Researcher: The target is an HNH domain-containing protein from Clostridium: MSYKHCVNCGSTRLLQKHHVIHRSECGALIHCKKNLVYLCRKCHTEETYAVHQKNGHELDIKLKLEFQNWLESVFTEDRYTLDEIRKKLDISKDAARSLSKLMDIDRGAYCREDIIRTAMGGKIIDLEEIK

The starting nanobody, numbered sequentially along its chain, is: EVQLVESGGGLVQPGGSLRLSCAASGRTFSGYAMGWFRQAPGKGRELVASISHFGLLTYYPDSVEGRFTISRDNAKRMVYLQMNSLRAEDTAVYYCAAFEGLAFSPESPYWGQGTQVTVSS

Computed backbone of the complex, before any changes:
């Protein structure tokens, strides 16, 4: 039995997939399962509080911070090879190669902070910025 | 895979309180969004609370909003449901659910075995 519901309002109707980190922010994550949530049509696009509307900033930040927290929970070491990054994000080899073009490599590996920042579309969420 | 065990159910008078607990075992608990569902006799399972992987998003339907509070402790692998101002219509078996993959998404969440809550004079 399916129990899908909107992550914001719990509705089971008219659910749409939403990329937390947009393609324009980091295209390598388009098929990353943790980068996808369900939002109903109202919370996704239609209401003024919808994530894509002008008053949707709070919902957008909460979703992005949830994703950032997940990244921090899976990237616990200082450095990772590209193949390790690919496996942790569960993305294709082509997506991982695409991600690597946005980061600096040092002796065959990428640093944790660069990985997380790049996966966040270049910007780390800071709770003090939300005020 | 995750295994879920609910506890804390029982008999309580209207207006009373109960705190349900859901203990999770298995691999990564923070990889799951969590929910509480209830099922009264002859009815389907109804979502009564949900919480995102790190607790930044919570949801309650109108029937319980203001009375029920979901929380989680990822270090202890626990999810809680504090139920206040209980009413006869809250009588049901309460199930803890874990959602793998897309947040609040999978077609078949992992379920606990349930704990009975009975609100009666």
């Amino acid at each position: 039995m399916s129990y899908k519901h909107c992550v914001n309002c719990g509705s089971t109707r008219l659910l749409q997939k939403h990329h937390v980190i947009h393609r324009s922010e980091c295209g390598a994550l388009i098929h990353c399962k943790k980068n996808l949530v369900y939002l109903c049509r109202k919370c996704h696009t239609e209401e003024t509080y919808a994530v894509h509307q002008k008053n949707g900033h709070e919902l957008d930040i909460k979703l992005k911070l949830e994703f950032q927290n997940w990244l921090e929970s899976v990237f616990t070491e200082d450095r990772y090879t590209l193949d390790e990054i690919r496996k942790k994000l569960d993305i294709s080899k082509d997506a991982a190669r695409s991600l690597s073009k946005l980061m600096d490599i040092d002796r065959g590996a990428y640093c944790r902070e660069d990985i997380i920042r790049t996966a966040m579309g270049g910007k780390i969420i800071d709770l003090e910025e939300i005020k | 895979e995750v295994q879920l065990v609910e506890s804390g159910g029982g008999l309580v008078q209207p207006g009373g309180s109960l705190r349900l607990s859901c203990a999770a075992s298995g691999r990564t608990f923070s990889g799951y969004a969590m929910g509480w569902f209830r099922q009264a006799p002859g009815k389907g399972r109804e979502l009564v609370a949900s919480i995102s992987h790190f607790g930044l998003l919570t949801y309650y339907p109108d029937s319980v909003e203001g009375r029920f509070t979901i929380s989680r402790d990822n270090a202890k692998r626990m999810v809680y449901l504090q139920m206040n101002s209980l009413r006869a219509e809250d009588t049901a078996v309460y199930y803890c659910a874990a959602f793998e993959g897309l947040a609040f998404s999978p077609e078949s969440p992992y379920w606990g075995q349930g704990t009975q809550v009975t609100v009666s004079s």

Modeller: Every structure and binding effect here is computed, and none is measured.

Researcher: What does the first trial, Gly55Pro/Leu102Asp in the nanobody, do?

Modeller: It is predicted to impair binding severely, and no reliable complex emerges. In CDR2, Gly55 makes a backbone hydrogen bond to target Glu66, which proline, lacking an amide hydrogen, cannot donate. In CDR3, Leu102 rests against target Lys33, Leu36 and Tyr38, where a charge may be unwelcome. Either replacement could be responsible.

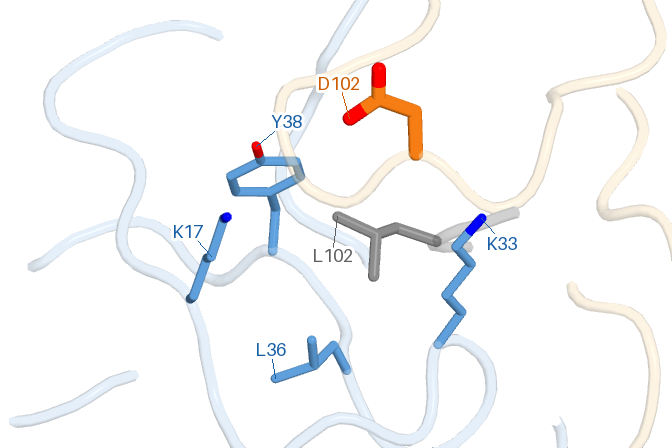
Leu102Asp is laid onto the parent's pose near target Lys33, Leu36 and Tyr38, with the old side chain gray, the new one orange and target residues blue. In every panel, a dashed line is a polar contact in that particular model; the discussion ignores those that don't recur across predictions.

Researcher: What about Leu57Lys/Glu107Gly?

Modeller: The pair is expected to hurt badly, leaving the binding position uncertain. Leu57 in CDR2 lies against target Lys62 and Leu63, so lysine would bring like charges together. Glycine also removes the salt bridge from CDR3's Glu107 to target Lys4.

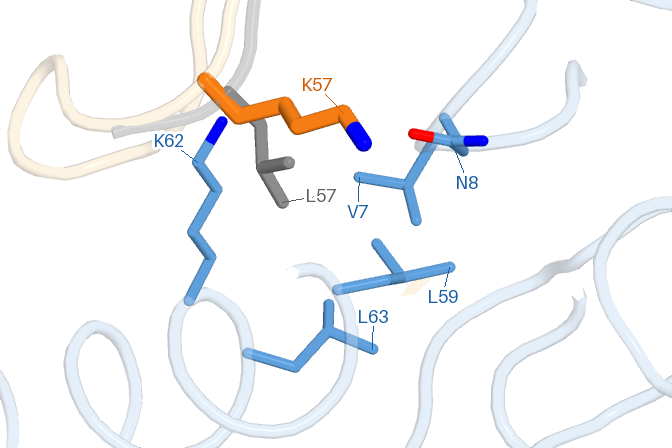
Leu57Lys is laid onto the parent's pose near target Leu59, Lys62 and Leu63.

Researcher: And Gly55Leu/Leu56Asn?

Modeller: This is predicted to destabilize the complex greatly, with no dependable arrangement. Both original residues hydrogen-bond to target Glu66 through their backbones, and Leu56 also touches target Leu65. Replacing glycine may strain the loop, while asparagine offers less hydrophobic surface.

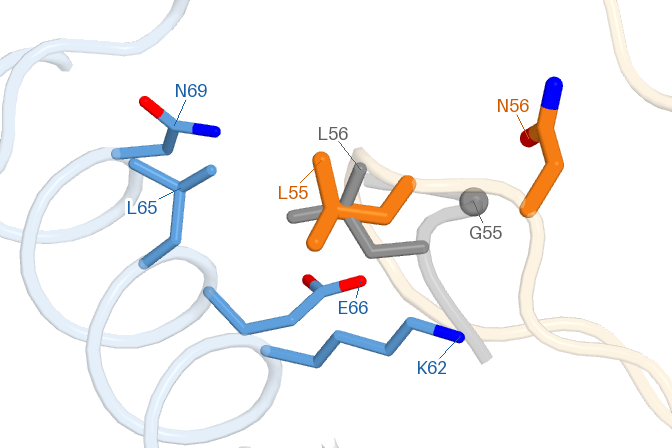
Gly55Leu/Leu56Asn is shown with target Leu65 and Glu66.

Researcher: How does Tyr59Ile/Phe104Tyr fare?

Modeller: Predicted binding is essentially unchanged, so the parent sequence stays. In CDR2, Tyr59 meets target Cys9 and Gly10, whereas isoleucine meets Val7 and Gly10. In CDR3, Tyr104 loses phenylalanine's contacts with target His5 and Val7, which seem dispensable or compensated here.

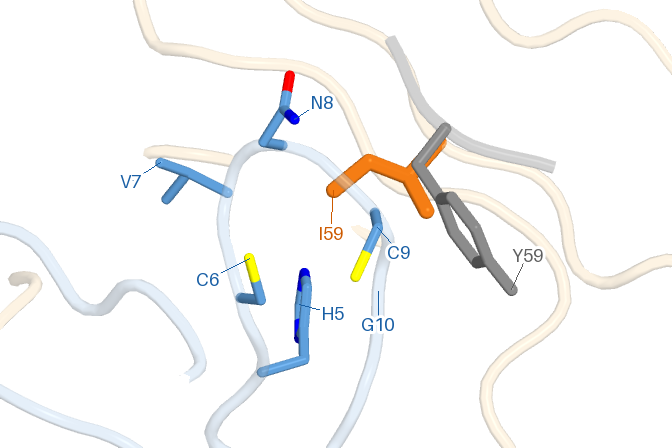
Tyr59Ile is shown with target Val7, Cys9 and Gly10.

Researcher: What happens with Phe54Trp/Tyr59Arg?

Modeller: A large predicted drop in binding follows. Phe54 in CDR2 lies along a target helix at Glu66, Asn69 and Trp70, and tryptophan trades Trp70 for Ser73. Arg59 keeps tyrosine's neighbours and adds a hydrogen bond to the target Cys9 backbone, but binder Leu47 and Leu102 lose contacts. The larger ring or the new charge may shift the fit.

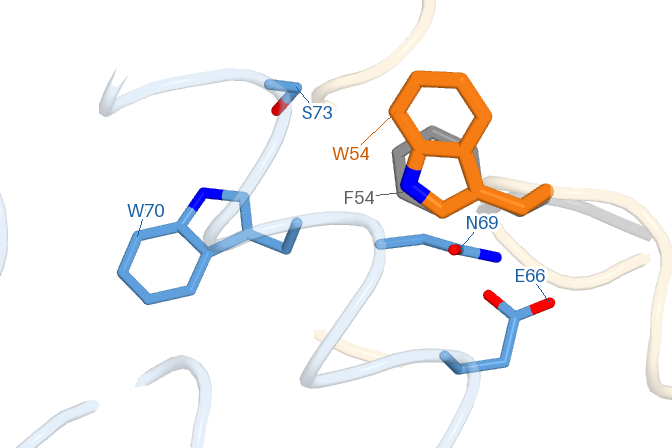
Phe54Trp is shown with target Glu66, Asn69, Trp70 and Ser73.

Researcher: What of Gly31Asp/Glu107Gly?

Modeller: It is expected to make little difference, and neither replacement is kept. Asp31 in CDR1 retains glycine's backbone hydrogen bond to target Lys34 and adds a salt bridge, while Gly107 gives up the bridge to target Lys4. These may cancel. Since Glu107Gly is tolerated here, Leu57Lys looks the likelier problem in the second trial.

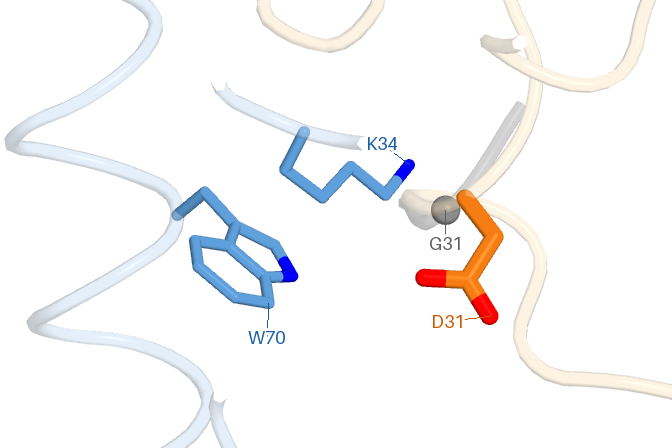
Gly31Asp is shown with target Lys34 and Trp70.

Researcher: And Gly55Met/Leu57Val?

Modeller: This pair is predicted to diminish binding. Met55 preserves the backbone bond to target Glu66, but Val57 only grazes target Lys62 and Leu63, where leucine sits snugly. Valine may be too short, though losing glycine could also contribute.

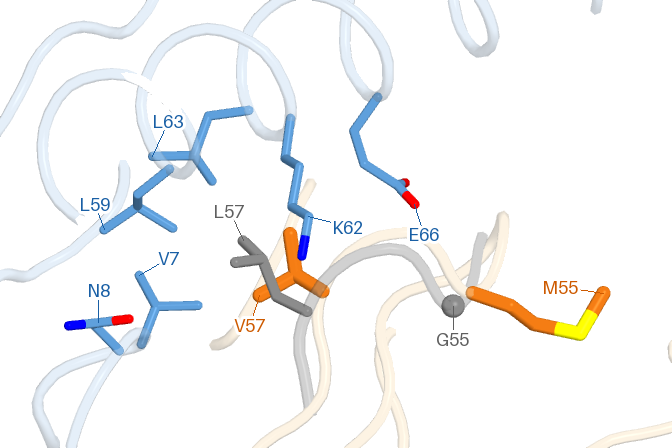
Gly55Met/Leu57Val is shown with target Lys62, Leu63 and Glu66.

Researcher: What does Gly31Asp/His53Ala do?

Modeller: It is predicted to boost binding greatly and becomes the parent sequence. Asp31 adds a salt bridge and close contact with target Lys34, this time with binder Glu107 intact. Ala53 in CDR2 keeps histidine's backbone bond to target Glu66. CDR3 also resettles: Leu102 leaves target Tyr38 and gains Phe67, while Ala103 reaches target Val37. Charge pairing plausibly helps, but the two replacements' shares are unresolved.

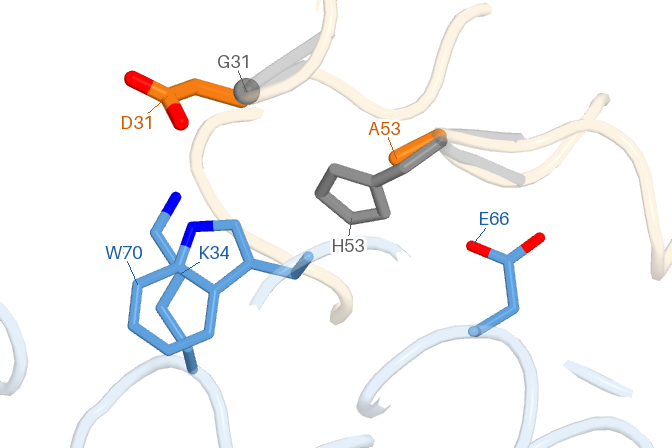
Gly31Asp/His53Ala is shown with target Lys34, Glu66 and Trp70.

Researcher: From there, what about Ala53Arg/Leu57Ile?

Modeller: Binding is predicted to hold about level, and the parent sequence stands. Arg53 keeps the backbone bond to target Glu66 and touches target Lys34, so this position can accommodate a long side chain. Ile57 matches leucine's contacts with target Val7, Lys62 and Leu63, as suits a hydrophobe of equal size.

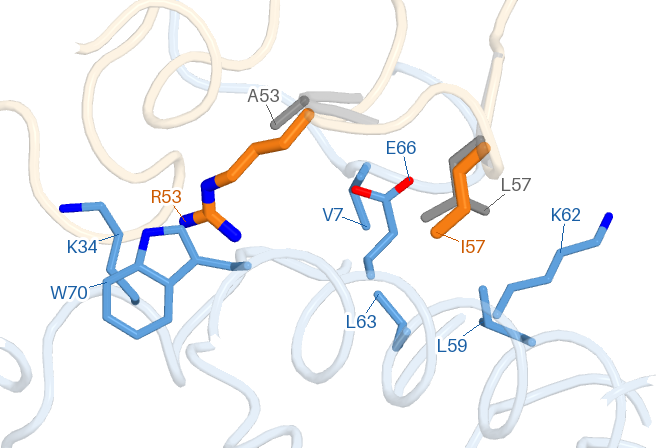
Ala53Arg/Leu57Ile is shown with target Val7, Lys34, Lys62, Leu63 and Glu66.

Researcher: And Leu57Asp/Tyr59Ser?

Modeller: These are expected to hurt greatly, and the complex cannot be placed reliably. Aspartate would bring charge to the largely nonpolar patch at target Val7 and Leu63, while serine has little bulk to cover target Cys9 and Gly10. Both probably sacrifice hydrophobic contact.

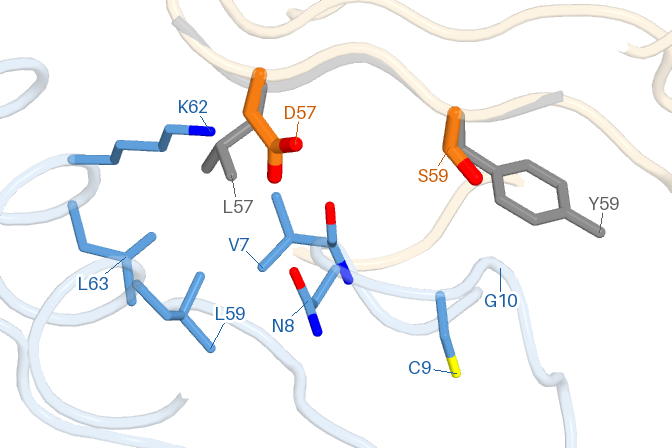
Leu57Asp/Tyr59Ser is laid onto the parent's pose near target Val7, Cys9, Gly10 and Leu63.

Researcher: How about Leu56Lys/Tyr59Leu?

Modeller: The complex is predicted to be strongly destabilized, with no trustworthy orientation. Lysine would put a charge where Leu56 meets target Leu65, near target Lys62. Leucine removes the ring lying against target Cys9 and Gly10. Isoleucine is tolerated at 59 in an earlier pair, which tentatively points to Lys56.

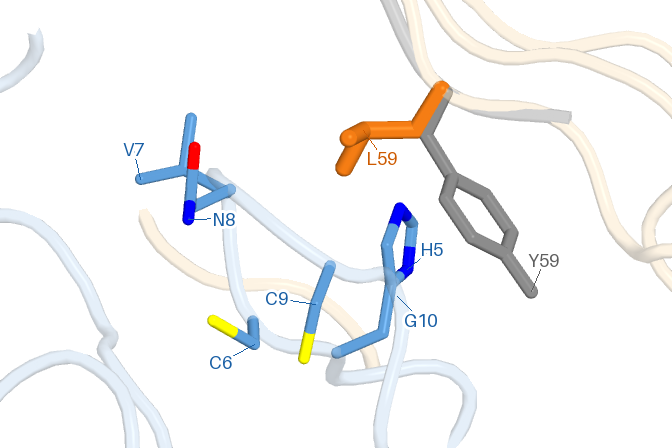
Tyr59Leu is laid onto the parent's pose near target Val7, Cys9 and Gly10.

Researcher: What comes of Leu56Phe/Ser105Lys?

Modeller: It is predicted to impair binding. Phe56 keeps leucine's contacts and adds target Lys62, Asn69 and Leu127. In CDR3, Ser105 only brushes target Lys4 and Tyr38, and lysine similarly brushes Lys33 and Leu36. The contacts do not explain the decline, although added positive charge near target lysines might.

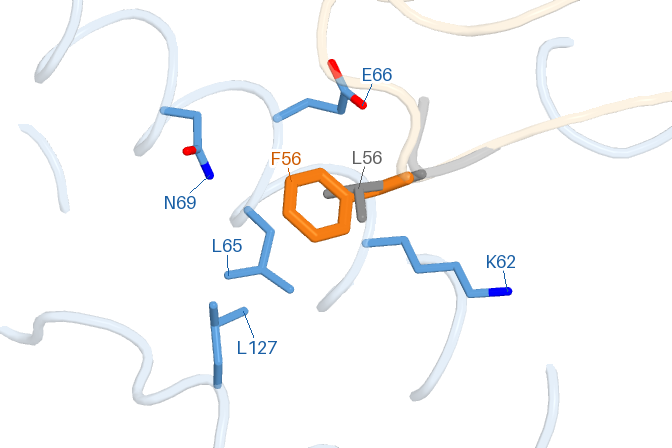
Leu56Phe is shown with target Lys62, Leu65, Glu66, Asn69 and Leu127.

Researcher: And Ala53His/Phe104Tyr?

Modeller: This trial is expected to hurt. His53 keeps the backbone bond to target Glu66, but Tyr104 leaves target His5 and Val7 and only skims Leu36. Binder Leu102 also loses target Phe67. Because Phe104Tyr appears in an earlier neutral pair, restoring histidine may be the cost, though Arg53 suggests size alone is not the reason.

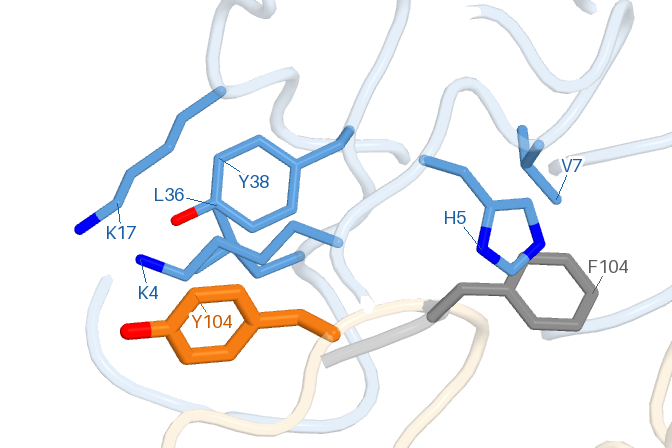
Phe104Tyr is shown with target His5, Val7 and Leu36.

Researcher: What about Ala53Asp/Phe54Leu?

Modeller: Binding is predicted to diminish sharply. Asp53 keeps its backbone bond but places a negative charge beside target Glu66. Leu54 gains target Leu65 while losing phenylalanine's contacts with Trp70 and Ser73, and binder Gly55 loses its bond to Glu66. Repulsion and the missing ring may both matter.

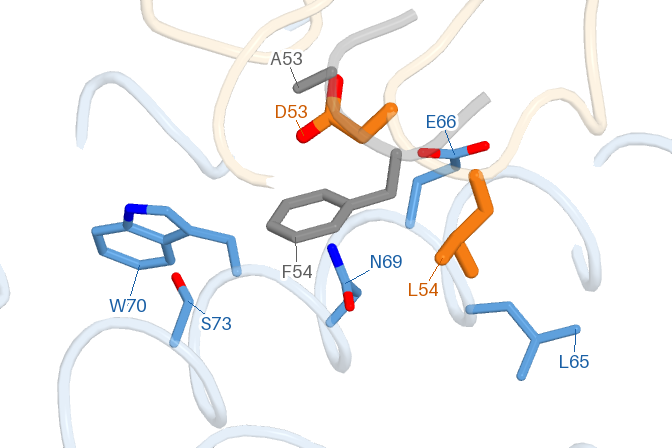
Ala53Asp/Phe54Leu is shown with target Leu65, Glu66, Trp70 and Ser73.

Researcher: And Phe54Leu/Pro109Lys?

Modeller: This is predicted to destabilize the complex greatly. Leu54 again misses target Trp70 and Ser73, and Lys109 in CDR3 loses proline's contact with target Tyr3. All three trials replacing Phe54 lose its Trp70 contact and fare much worse, suggesting that phenylalanine fits particularly well, although each includes another replacement.

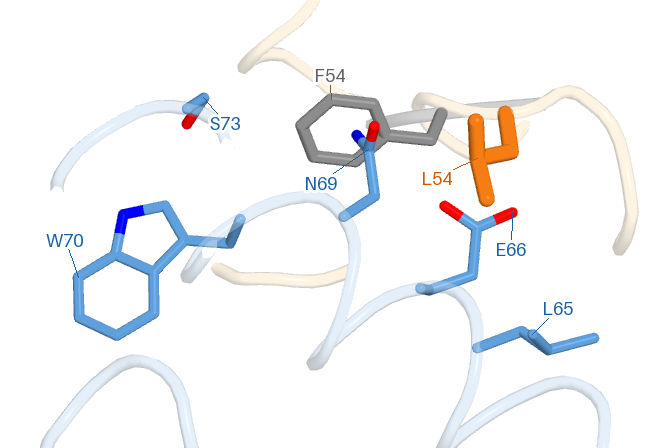
Phe54Leu is shown with target Leu65, Asn69, Trp70 and Ser73.

Researcher: What does Phe99Asp/Leu102Val do?

Modeller: It is predicted to improve binding and becomes the parent sequence. In CDR3, Asp99 gives up phenylalanine's contact with target Tyr3, which framework Arg45 now touches. Val102 keeps leucine's contacts with target Lys34 and Phe67, adds Glu66, and forms a backbone-to-backbone hydrogen bond with Lys34. Binder Glu100 gains a salt bridge to target Lys33. The loop seems to seat better despite losing contacts at 103 and 104, but neither replacement can be credited alone.

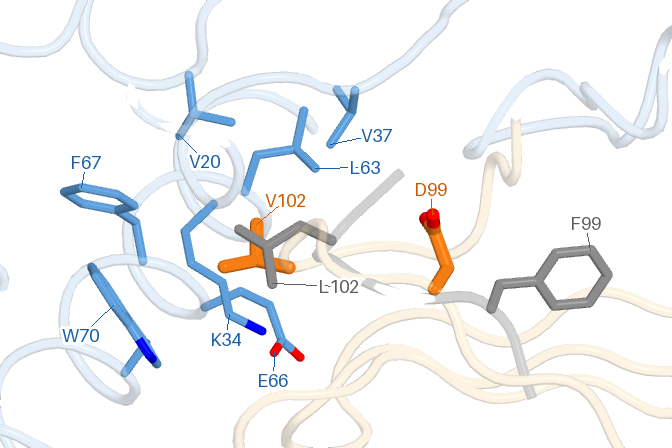
Phe99Asp/Leu102Val is shown with target Lys34, Glu66 and Phe67.

Researcher: And Pro106Ile/Ser108Tyr?

Modeller: These CDR3 replacements are expected to hurt, so neither is kept. Ile106 retains the backbone bond to target Lys4 and trades Tyr3 for contacts with Lys4, His5 and Tyr38. Where serine has no lasting contact, Tyr108 touches target Tyr3 and hydrogen-bonds to His5. However, binder Asp31, Phe37 and Arg45 lose contacts. Losing proline's rigidity or adding bulk may unsettle the wider fit.

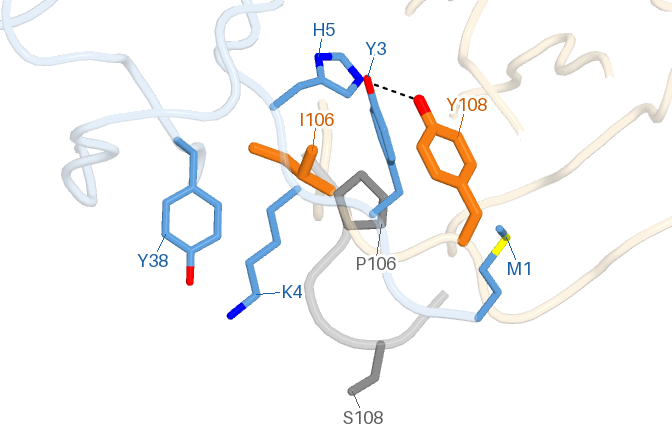
Pro106Ile/Ser108Tyr is shown with target Tyr3, Lys4, His5 and Tyr38.

Researcher: Which design is best overall?

Modeller: The one carrying Gly31Asp/His53Ala/Phe99Asp/Leu102Val is predicted to bind far better than the start, with a confidently modelled interface. Its sequence is: EVQLVESGGGLVQPGGSLRLSCAASGRTFSDYAMGWFRQAPGKGRELVASISAFGLLTYYPDSVEGRFTISRDNAKRMVYLQMNSLRAEDTAVYYCAADEGVAFSPESPYWGQGTQVTVSS

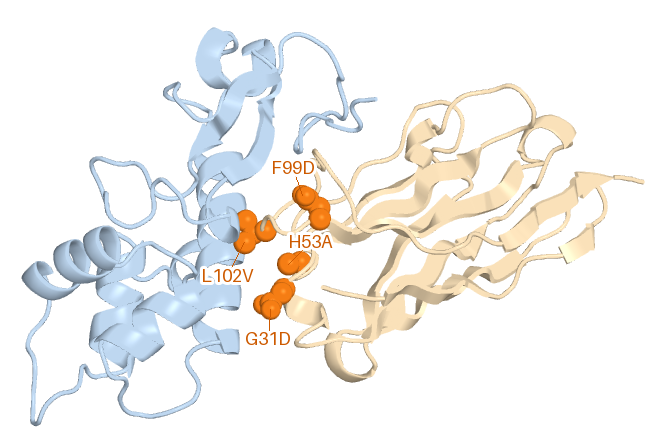
The whole final complex is shown with the target pale blue, the binder pale orange and side chains that differ from the start as orange spheres.

Researcher: What does this target want from a binder?

Modeller: The predictions favor a CDR2 that surrounds target Glu66 with hydrogen bonds from Ser52 and the backbone of residues 53 to 56. They favor alanine at 53, with arginine apparently tolerated, phenylalanine at 54 against target Trp70, and glycine at 55. Hydrophobic side chains suit the rest: leucine at 56 by target Leu65, leucine or isoleucine at 57 by target Leu63, and tyrosine or perhaps isoleucine at 59 by target Gly10.

Around target Lys33 and Lys34, they favor acidic binder residues at 31 and 100, and valine at 102 reaching target Phe67, alongside Asp99. Binder Pro106, Pro109 and framework Phe37, Arg45, Leu47 and Trp111 cover target Tyr3 and His5.

They disfavor charged or small polar residues at 56 and 57, aspartate at 53 or 102, and replacing Phe54 or Gly55, though these lessons all come from paired replacements. Extra contacts from bulkier side chains do not by themselves improve predicted binding.